# Nanobody recognition of a helix-turn-helix domain

The target was a helix-turn-helix domain protein, or one domain of it, with the sequence: MTKKLAENLTKLRKEKGLKQTDMALFLKINNRQYQRYESGDSEPKLDTLIALADYFDVSLDYLVGRTDEK

Its binding site was largely helical and mixed hydrophobic side chains with charged ones. The starting nanobody had the sequence: AVQLQASGGGFVQPGGSLRLSCAASGFPIGLLIVGWFRQAPGKEREFVSYIRSNGDKTYYEDSVKGRFTISRDNSKNTVYLQMNSLRAEDTATYYCAARRNGRDLRSESDVDYWGQGTQVTVSS

In silico complex, binder last:
Amino acid sequence: MTKKLAENLTKLRKEKGLKQTDMALFLKINNRQYQRYESGDSEPKLDTLIALADYFDVSLDYLVGRTDEK
Amino acid sequence: AVQLQASGGGFVQPGGSLRLSCAASGFPIGLLIVGWFRQAPGKEREFVSYIRSNGDKTYYEDSVKGRFTISRDNSKNTVYLQMNSLRAEDTATYYCAARRNGRDLRSESDVDYWGQGTQVTVSS
């Protein structure tokens, strides 16, 4: 589980003016599960990571913190 | 389930304008990639335009660029296609389409949800 993923999710969501409930609805998960992604208490599965990268229009490498390039 | 209702088609003279609407129900339209395809008689359904779910980035097929404008109103859960400077070759059935996950909405394989068609006829 990477702290950078949790930090990037929070940053990207806030930059777009989205609530955590919007993200949970998008991913078809409950709000508590999404909160765990942003707190670093849970790691998204691969399909969820891809959906997040696609939604935010960033690379998977950026999302998980392997690069600073989106 | 996501349902899409397209409306606003009609008859118009060349050079005229129409505005199509695509109203969504069952899901916030701002969380979808939404766009339009069209099908002229005897032809395959082809991409016209789409708007990204995030950031309101818009994309157009080359032949409509500069004449058509896609926009979104999240408070009405609706996407619009403003069609200006209409030509006879724009005559087609127009279909609203949406995708939940992904980045593009350019081919039928990208589409998760289809609306019913609305007829646009451009004739003198």

Numbering runs sequentially along each chain and follows no antibody scheme. At the outset, the binder's CDR1 loop lay against target Leu25, Phe26 and Tyr55, while CDR2 and CDR3 met the acidic target residues Asp54 and Asp57. All structures and outcomes were computed, and none was measured in a laboratory.

## CDR1 and CDR3 around the target's aromatic residues

Bearing p.Gly30Ile, the binder was predicted to bind far more strongly than the starting design. Gly30 in CDR1 had only grazed target Tyr55, whereas Ile30 packed against target Leu18 and hydrogen-bonded to Tyr55 through its backbone. In CDR2, the Ser53 backbone gained a hydrogen bond to target Lys16, and Asn54 lost its contacts with Tyr55. The new hydrophobic packing probably contributed to the gain, and this design became the running best.

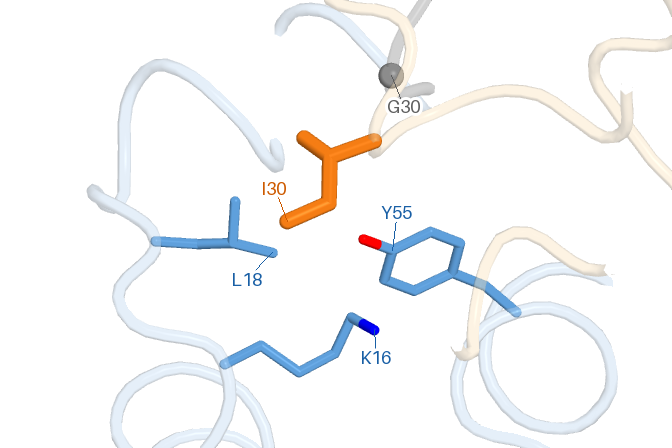
The p.Gly30Ile site, with the old residue in gray, the new one in orange, and target Lys16, Leu18 and Tyr55 in blue. Here and below, any dashes link polar atoms that lie close in one sampled model; some don't hold up in repeat predictions, and the text doesn't count them.

Predicted affinity with p.Gly102Pro was severely compromised. Gly102 in CDR3 had scarcely met target Asp54, while proline pressed against target Phe26, Asp54 and Tyr55. However, binder Arg103 lost its hydrogen bond to the backbone of target Ala53 and its salt bridge to Asp57, and binder Ser53 lost its bond to target Lys16. The rigid ring may have distorted the loop, and glycine was kept.

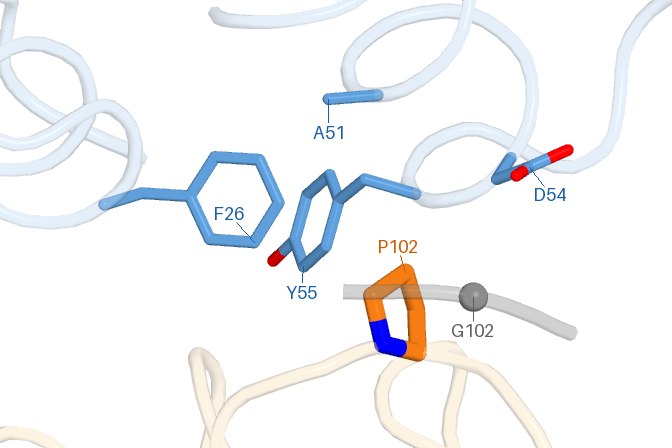
The p.Gly102Pro site with target Phe26, Ala51, Asp54 and Tyr55.

When p.Arg100Val + p.Asn101Tyr was introduced into the running best, predicted binding improved. In CDR3, Val100 kept the arginine's contact with target Phe26 but no longer reached the positively charged target Lys28. Asn101 had only brushed target Phe26 and Ala51, whereas Tyr101 packed against both and hydrogen-bonded to the Phe26 backbone. This design alone could not separate the two effects, and both mutations were carried forward.

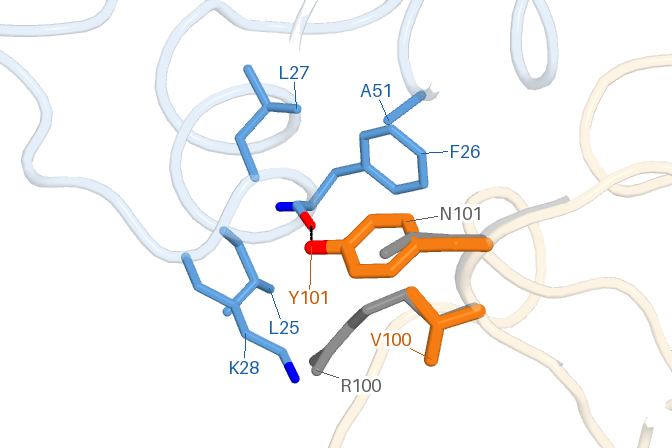
The p.Arg100Val + p.Asn101Tyr sites with target Leu25, Phe26, Leu27, Lys28 and Ala51.

Were the binder to take on p.Tyr101Asn, the predicted result would be a large loss of binding. Restoring asparagine removed the hydrogen bond and left only faint contact with target Phe26 and Ala51. Because Val100 remained, this comparison isolated the value of the tyrosine, whose ring presumably covered a nonpolar surface that a small amide could not. Tyr101 stayed.

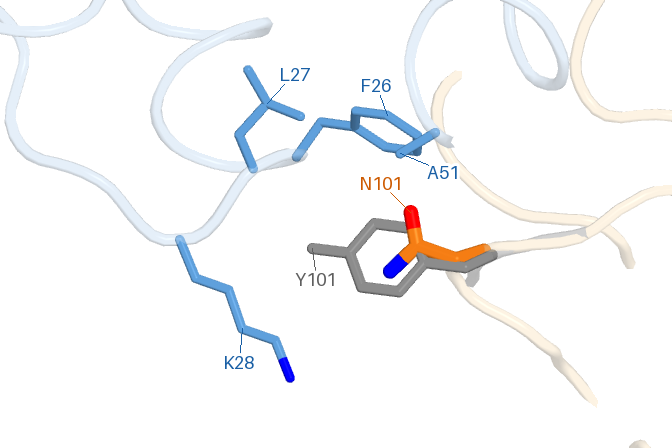
The p.Tyr101Asn site with target Phe26, Leu27, Lys28 and Ala51.

## Beside the target's aspartates

The computed effect of p.Arg52Lys on binding was unfavorable. Arg52 in CDR2 had packed against target Asp57, formed a salt bridge with it, and hydrogen-bonded to the backbone of target Asp54. Lysine preserved only the salt bridge, suggesting that charge alone could not replace the broad guanidinium group and its several hydrogen-bond donors.

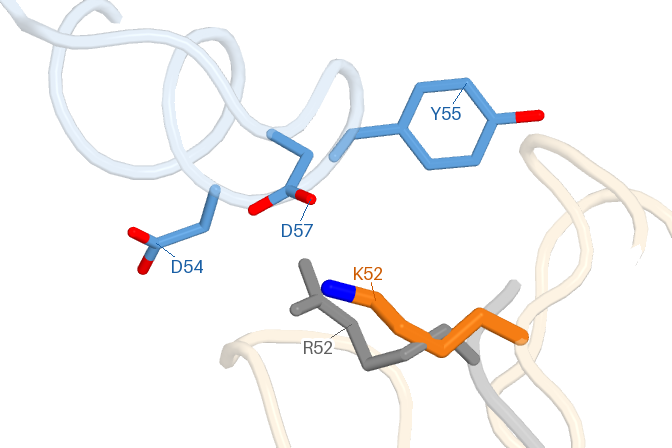
The p.Arg52Lys site with target Asp54, Tyr55 and Asp57.

Bearing p.Arg52Phe, the binder was expected to bind less strongly. Phenylalanine still lay against target Asp57 but supplied neither the salt bridge nor the hydrogen bond. Lysine and phenylalanine had each reproduced only part of the arginine's role, and Arg52 was retained.

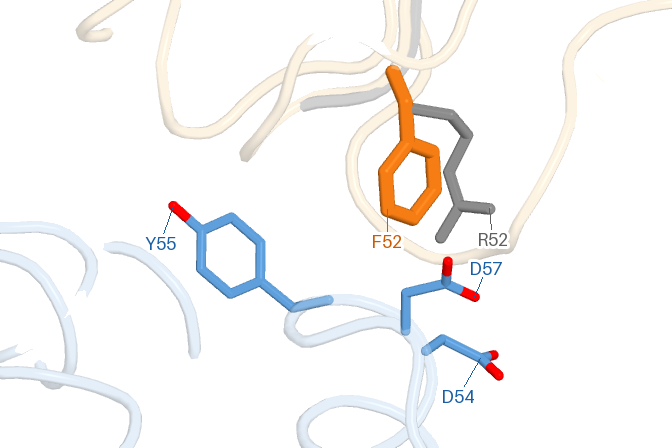
The p.Arg52Phe site with target Asp54, Tyr55 and Asp57.

Modelled affinity with p.Gly102Leu was greatly compromised. Glycine had made slight contact with target Asp54, but the leucine design could not be placed reliably, so its contacts were unknown. Together with the proline result, this suggested that CDR3 needed the small size or backbone freedom of Gly102, which was kept.

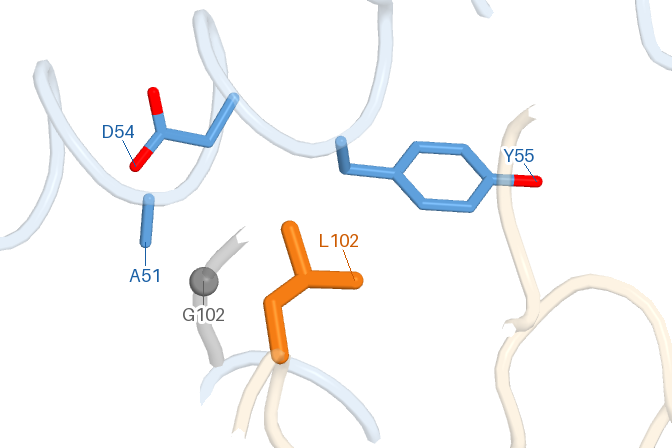
The p.Gly102Leu site with target Ala51, Asp54 and Tyr55.

## The hydrophobic patch and its neighbors

When p.Ile30Thr was introduced into the running best, predicted binding weakened. Threonine kept the hydrogen bond from its backbone to target Tyr55 but lost the packing against target Leu18. Both side chains branch at the beta carbon, so the advantage of Ile30, which stayed, probably lay in its greater nonpolar reach.

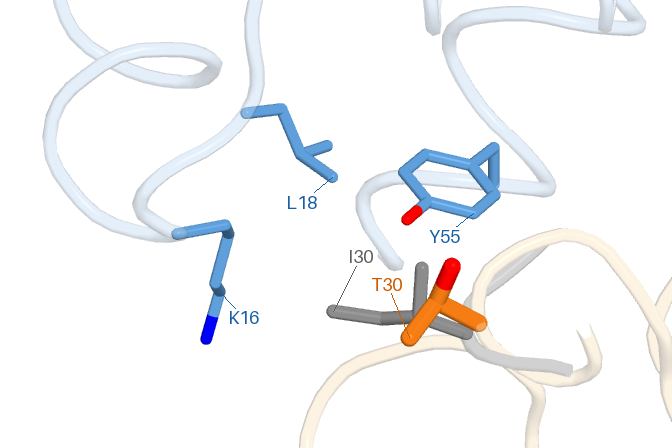
The p.Ile30Thr site with target Lys16, Leu18 and Tyr55.

Were the binder to take on p.Phe27Met + p.Tyr101Met, a large loss of binding would be expected. Met27 in CDR1 still touched target Leu25. Met101 met target Phe26 and Leu27 but lacked the tyrosine's hydrogen bond and its contact with Ala51. Elsewhere, binder Pro28 and Leu31 lost target Leu25, and Leu31 replaced Ile30 against target Leu18. Exchanging two rings for flexible chains apparently unsettled the patch, although neither mutation could be blamed alone. Neither was kept.

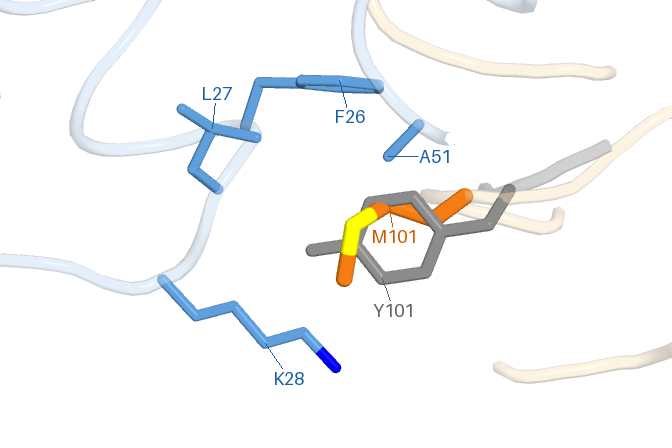
The p.Tyr101Met site with target Phe26, Leu27, Lys28 and Ala51.

The predicted effect of p.Ser53Ile + p.Arg103Ala on binding was strongly unfavorable. Binder Ser53 had rested against target Tyr55. Binder Arg103 had formed salt bridges with target Asp54 and Asp57 and hydrogen bonds to the backbones of Ala53 and Val58. Alanine could not supply that network, but no dependable complex emerged and the two effects remained entangled. The pair was dropped.

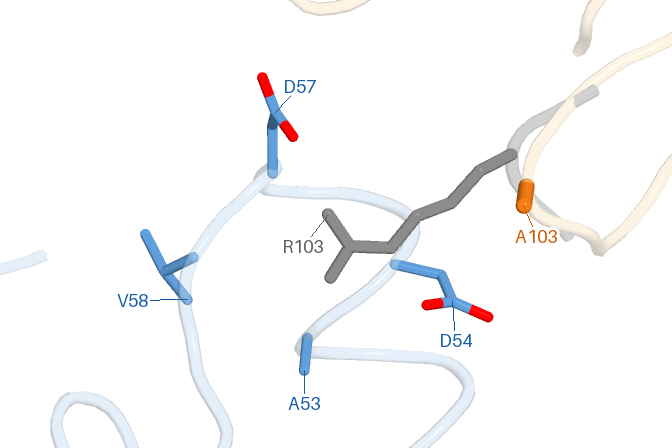
The p.Arg103Ala site, laid onto the earlier design's pose, with target Ala53, Asp54, Asp57 and Val58.

Bearing p.Leu31Met, the binder was predicted to bind less strongly. Leu31 in CDR1 had nestled among target Asp22, Leu25, Phe26 and Tyr55. Methionine traded the Leu25 contact for one with target Leu18 and kept the rest. Since both residues are hydrophobic, the branched shape of leucine probably fitted better, and it was retained.

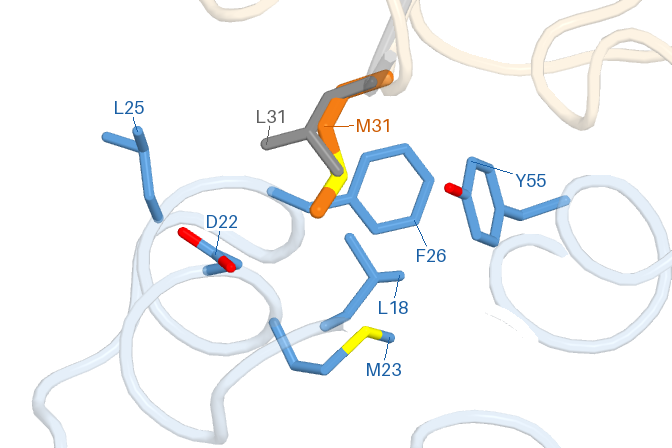
The p.Leu31Met site with target Leu18, Asp22, Met23, Leu25, Phe26 and Tyr55.

## The CDR2 turn

Computed affinity with p.Asp56Gly was compromised. Neither residue at this binder position made a persistent contact with the target, so the contacts did not explain the loss. Glycine may have made the turn too mobile, and Asp56 stayed.

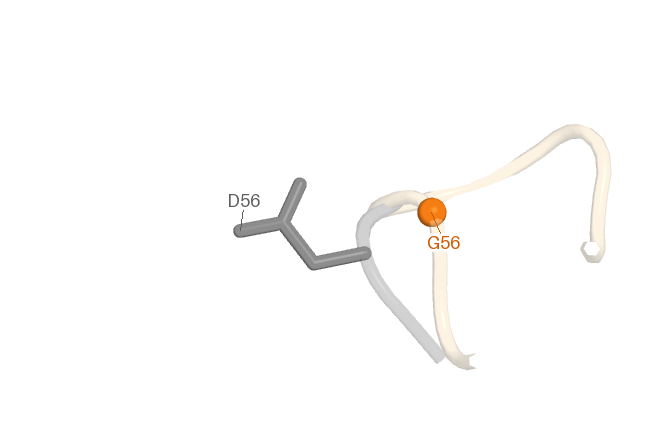
The p.Asp56Gly site, with no target residue near enough to be drawn.

When p.Ser53Trp was introduced into the running best, predicted binding weakened sharply. Tryptophan kept the serine's contact with target Tyr55 and added one with target Asp54, so lost packing was not an evident cause. The bulky indole may have crowded a position suited to a small residue, and it was not adopted.

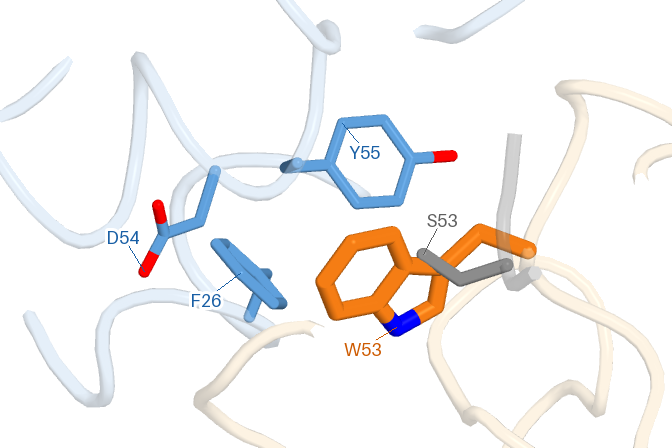
The p.Ser53Trp site with target Phe26, Asp54 and Tyr55.

Were the binder to take on p.Ser53Arg, the modelled result would be a steep loss of binding. Serine had fitted against target Tyr55, whereas the arginine design had no well-defined placement, despite the acidic target residues nearby. Serine remained, and size was a plausible common problem for isoleucine, tryptophan and arginine here.

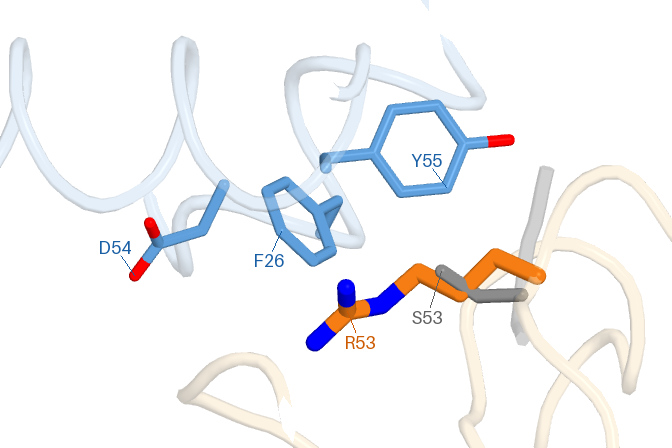
The p.Ser53Arg site, laid onto the earlier design's pose, with target Phe26, Asp54 and Tyr55.

The computed effect of p.Asn54Val + p.Arg103Gly on binding was highly unfavorable. Binder Asn54 had touched target Lys16 and Phe56 and hydrogen-bonded to the Phe56 backbone. The mutations removed both its amide and the arginine that bridged the target's aspartates, and the resulting complex was too uncertain to interpret. Neither was carried forward. Both designs lacking Arg103 had fared very poorly, but neither isolated its contribution.

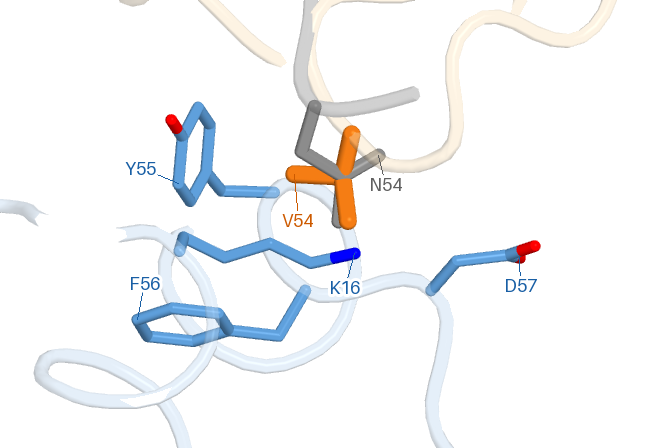
The p.Asn54Val site, laid onto the earlier design's pose, with target Lys16, Tyr55, Phe56 and Asp57.

Bearing p.Asn54Ser + p.Tyr101Asn, the binder was expected to bind less strongly. The shorter Ser54 lost the hydrogen bond and only skimmed target Lys16, Tyr55, Phe56 and Asp57, while Asn101 gave up the tyrosine's hold on target Phe26 and Ala51. Binder Arg103 also lost its hydrogen bonds to the target backbone. The decline was milder than with p.Tyr101Asn alone, which the contacts left unexplained. The running best was unchanged.

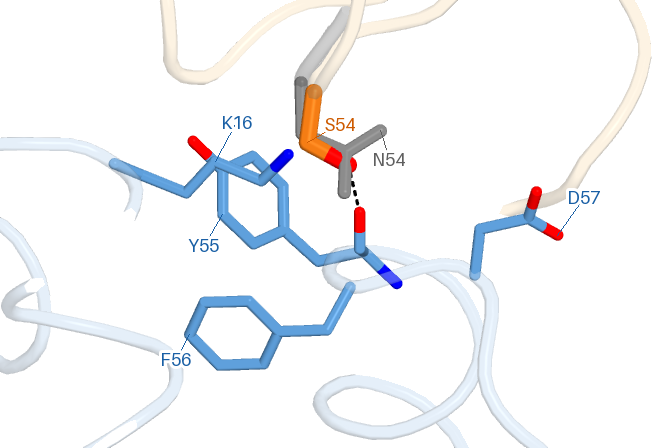
The p.Asn54Ser site with target Lys16, Tyr55, Phe56 and Asp57.

## Charged and nonpolar surfaces across the site

Predicted affinity with p.Leu31Arg + p.Arg52Leu was severely compromised. No reliable arrangement of the complex was obtained, but either mutation could have been a chemical mismatch. One placed a charge where leucine had met the largely nonpolar surface around target Leu25 and Phe26, and the other removed a salt bridge to target Asp57. Both were discarded.

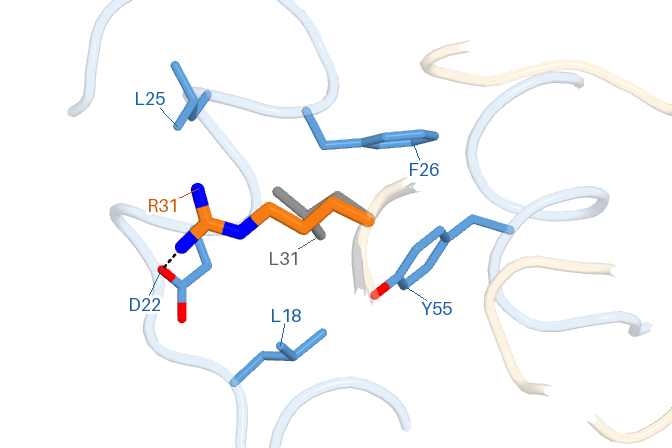
The p.Leu31Arg site with target Leu18, Asp22, Leu25, Phe26 and Tyr55.

When p.Val100Arg was introduced into the running best, predicted binding improved. Valine had touched only target Phe26, while the restored arginine also packed against target Lys28. That added contact apparently outweighed the closeness of two positive charges. The earlier gain from p.Arg100Val + p.Asn101Tyr was therefore attributable to the tyrosine, and Arg100 was carried forward.

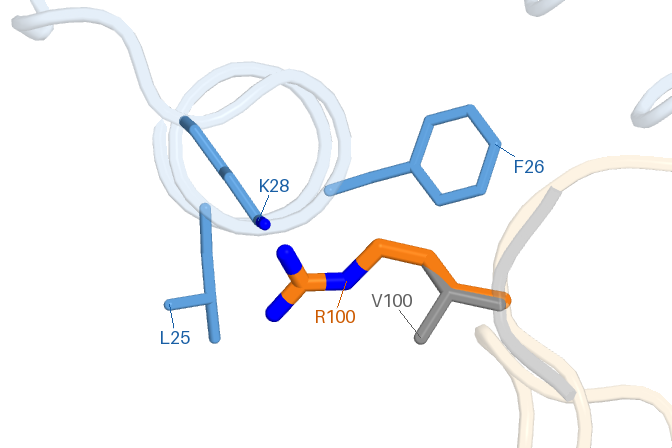
The p.Val100Arg site with target Leu25, Phe26 and Lys28.

## The interface as a whole

This last design was the best overall and differed from the start by p.Gly30Ile + p.Asn101Tyr. It had a confidently modelled interface and was predicted to bind far better than the starting design.

Its sequence was: AVQLQASGGGFVQPGGSLRLSCAASGFPIILLIVGWFRQAPGKEREFVSYIRSNGDKTYYEDSVKGRFTISRDNSKNTVYLQMNSLRAEDTATYYCAARRYGRDLRSESDVDYWGQGTQVTVSS

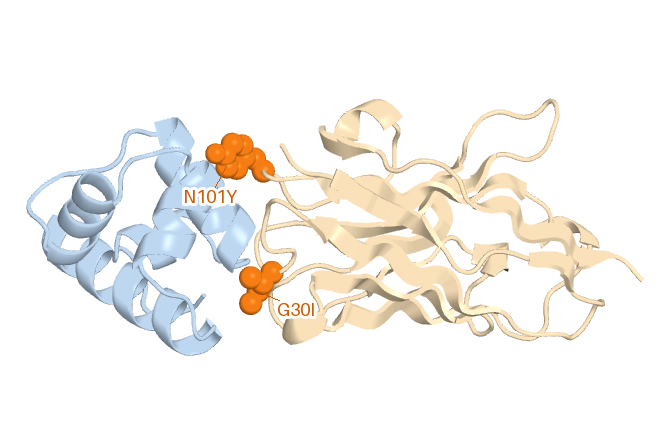
The whole final complex, with the target in pale blue, the binder in pale orange, and side chains that differ from the start as orange spheres.

The predictions favored a binder that covered the target's nonpolar surface with well-fitting side chains: Ile30 against target Leu18, Phe27 and Pro28 against target Leu25, Leu31 among target Leu25, Phe26 and Tyr55, and the aromatic, hydrogen-bonding Tyr101 against target Phe26 and Ala51. Around target Asp54 and Asp57, the favored designs combined salt bridges with hydrogen bonds to the target backbone through binder Arg52 and Arg103, supported by Asn54 and Lys57. At binder position 100, a long arginine was preferred to valine.

The predictions also favored keeping binder Ser53 and Gly102 small and retaining Asp56. The changes to avoid were added bulk at positions 53 and 102, smaller polar residues at 30 and 101, and replacements that preserved only the hydrophobicity of Leu31 or only the charge or packing of Arg52.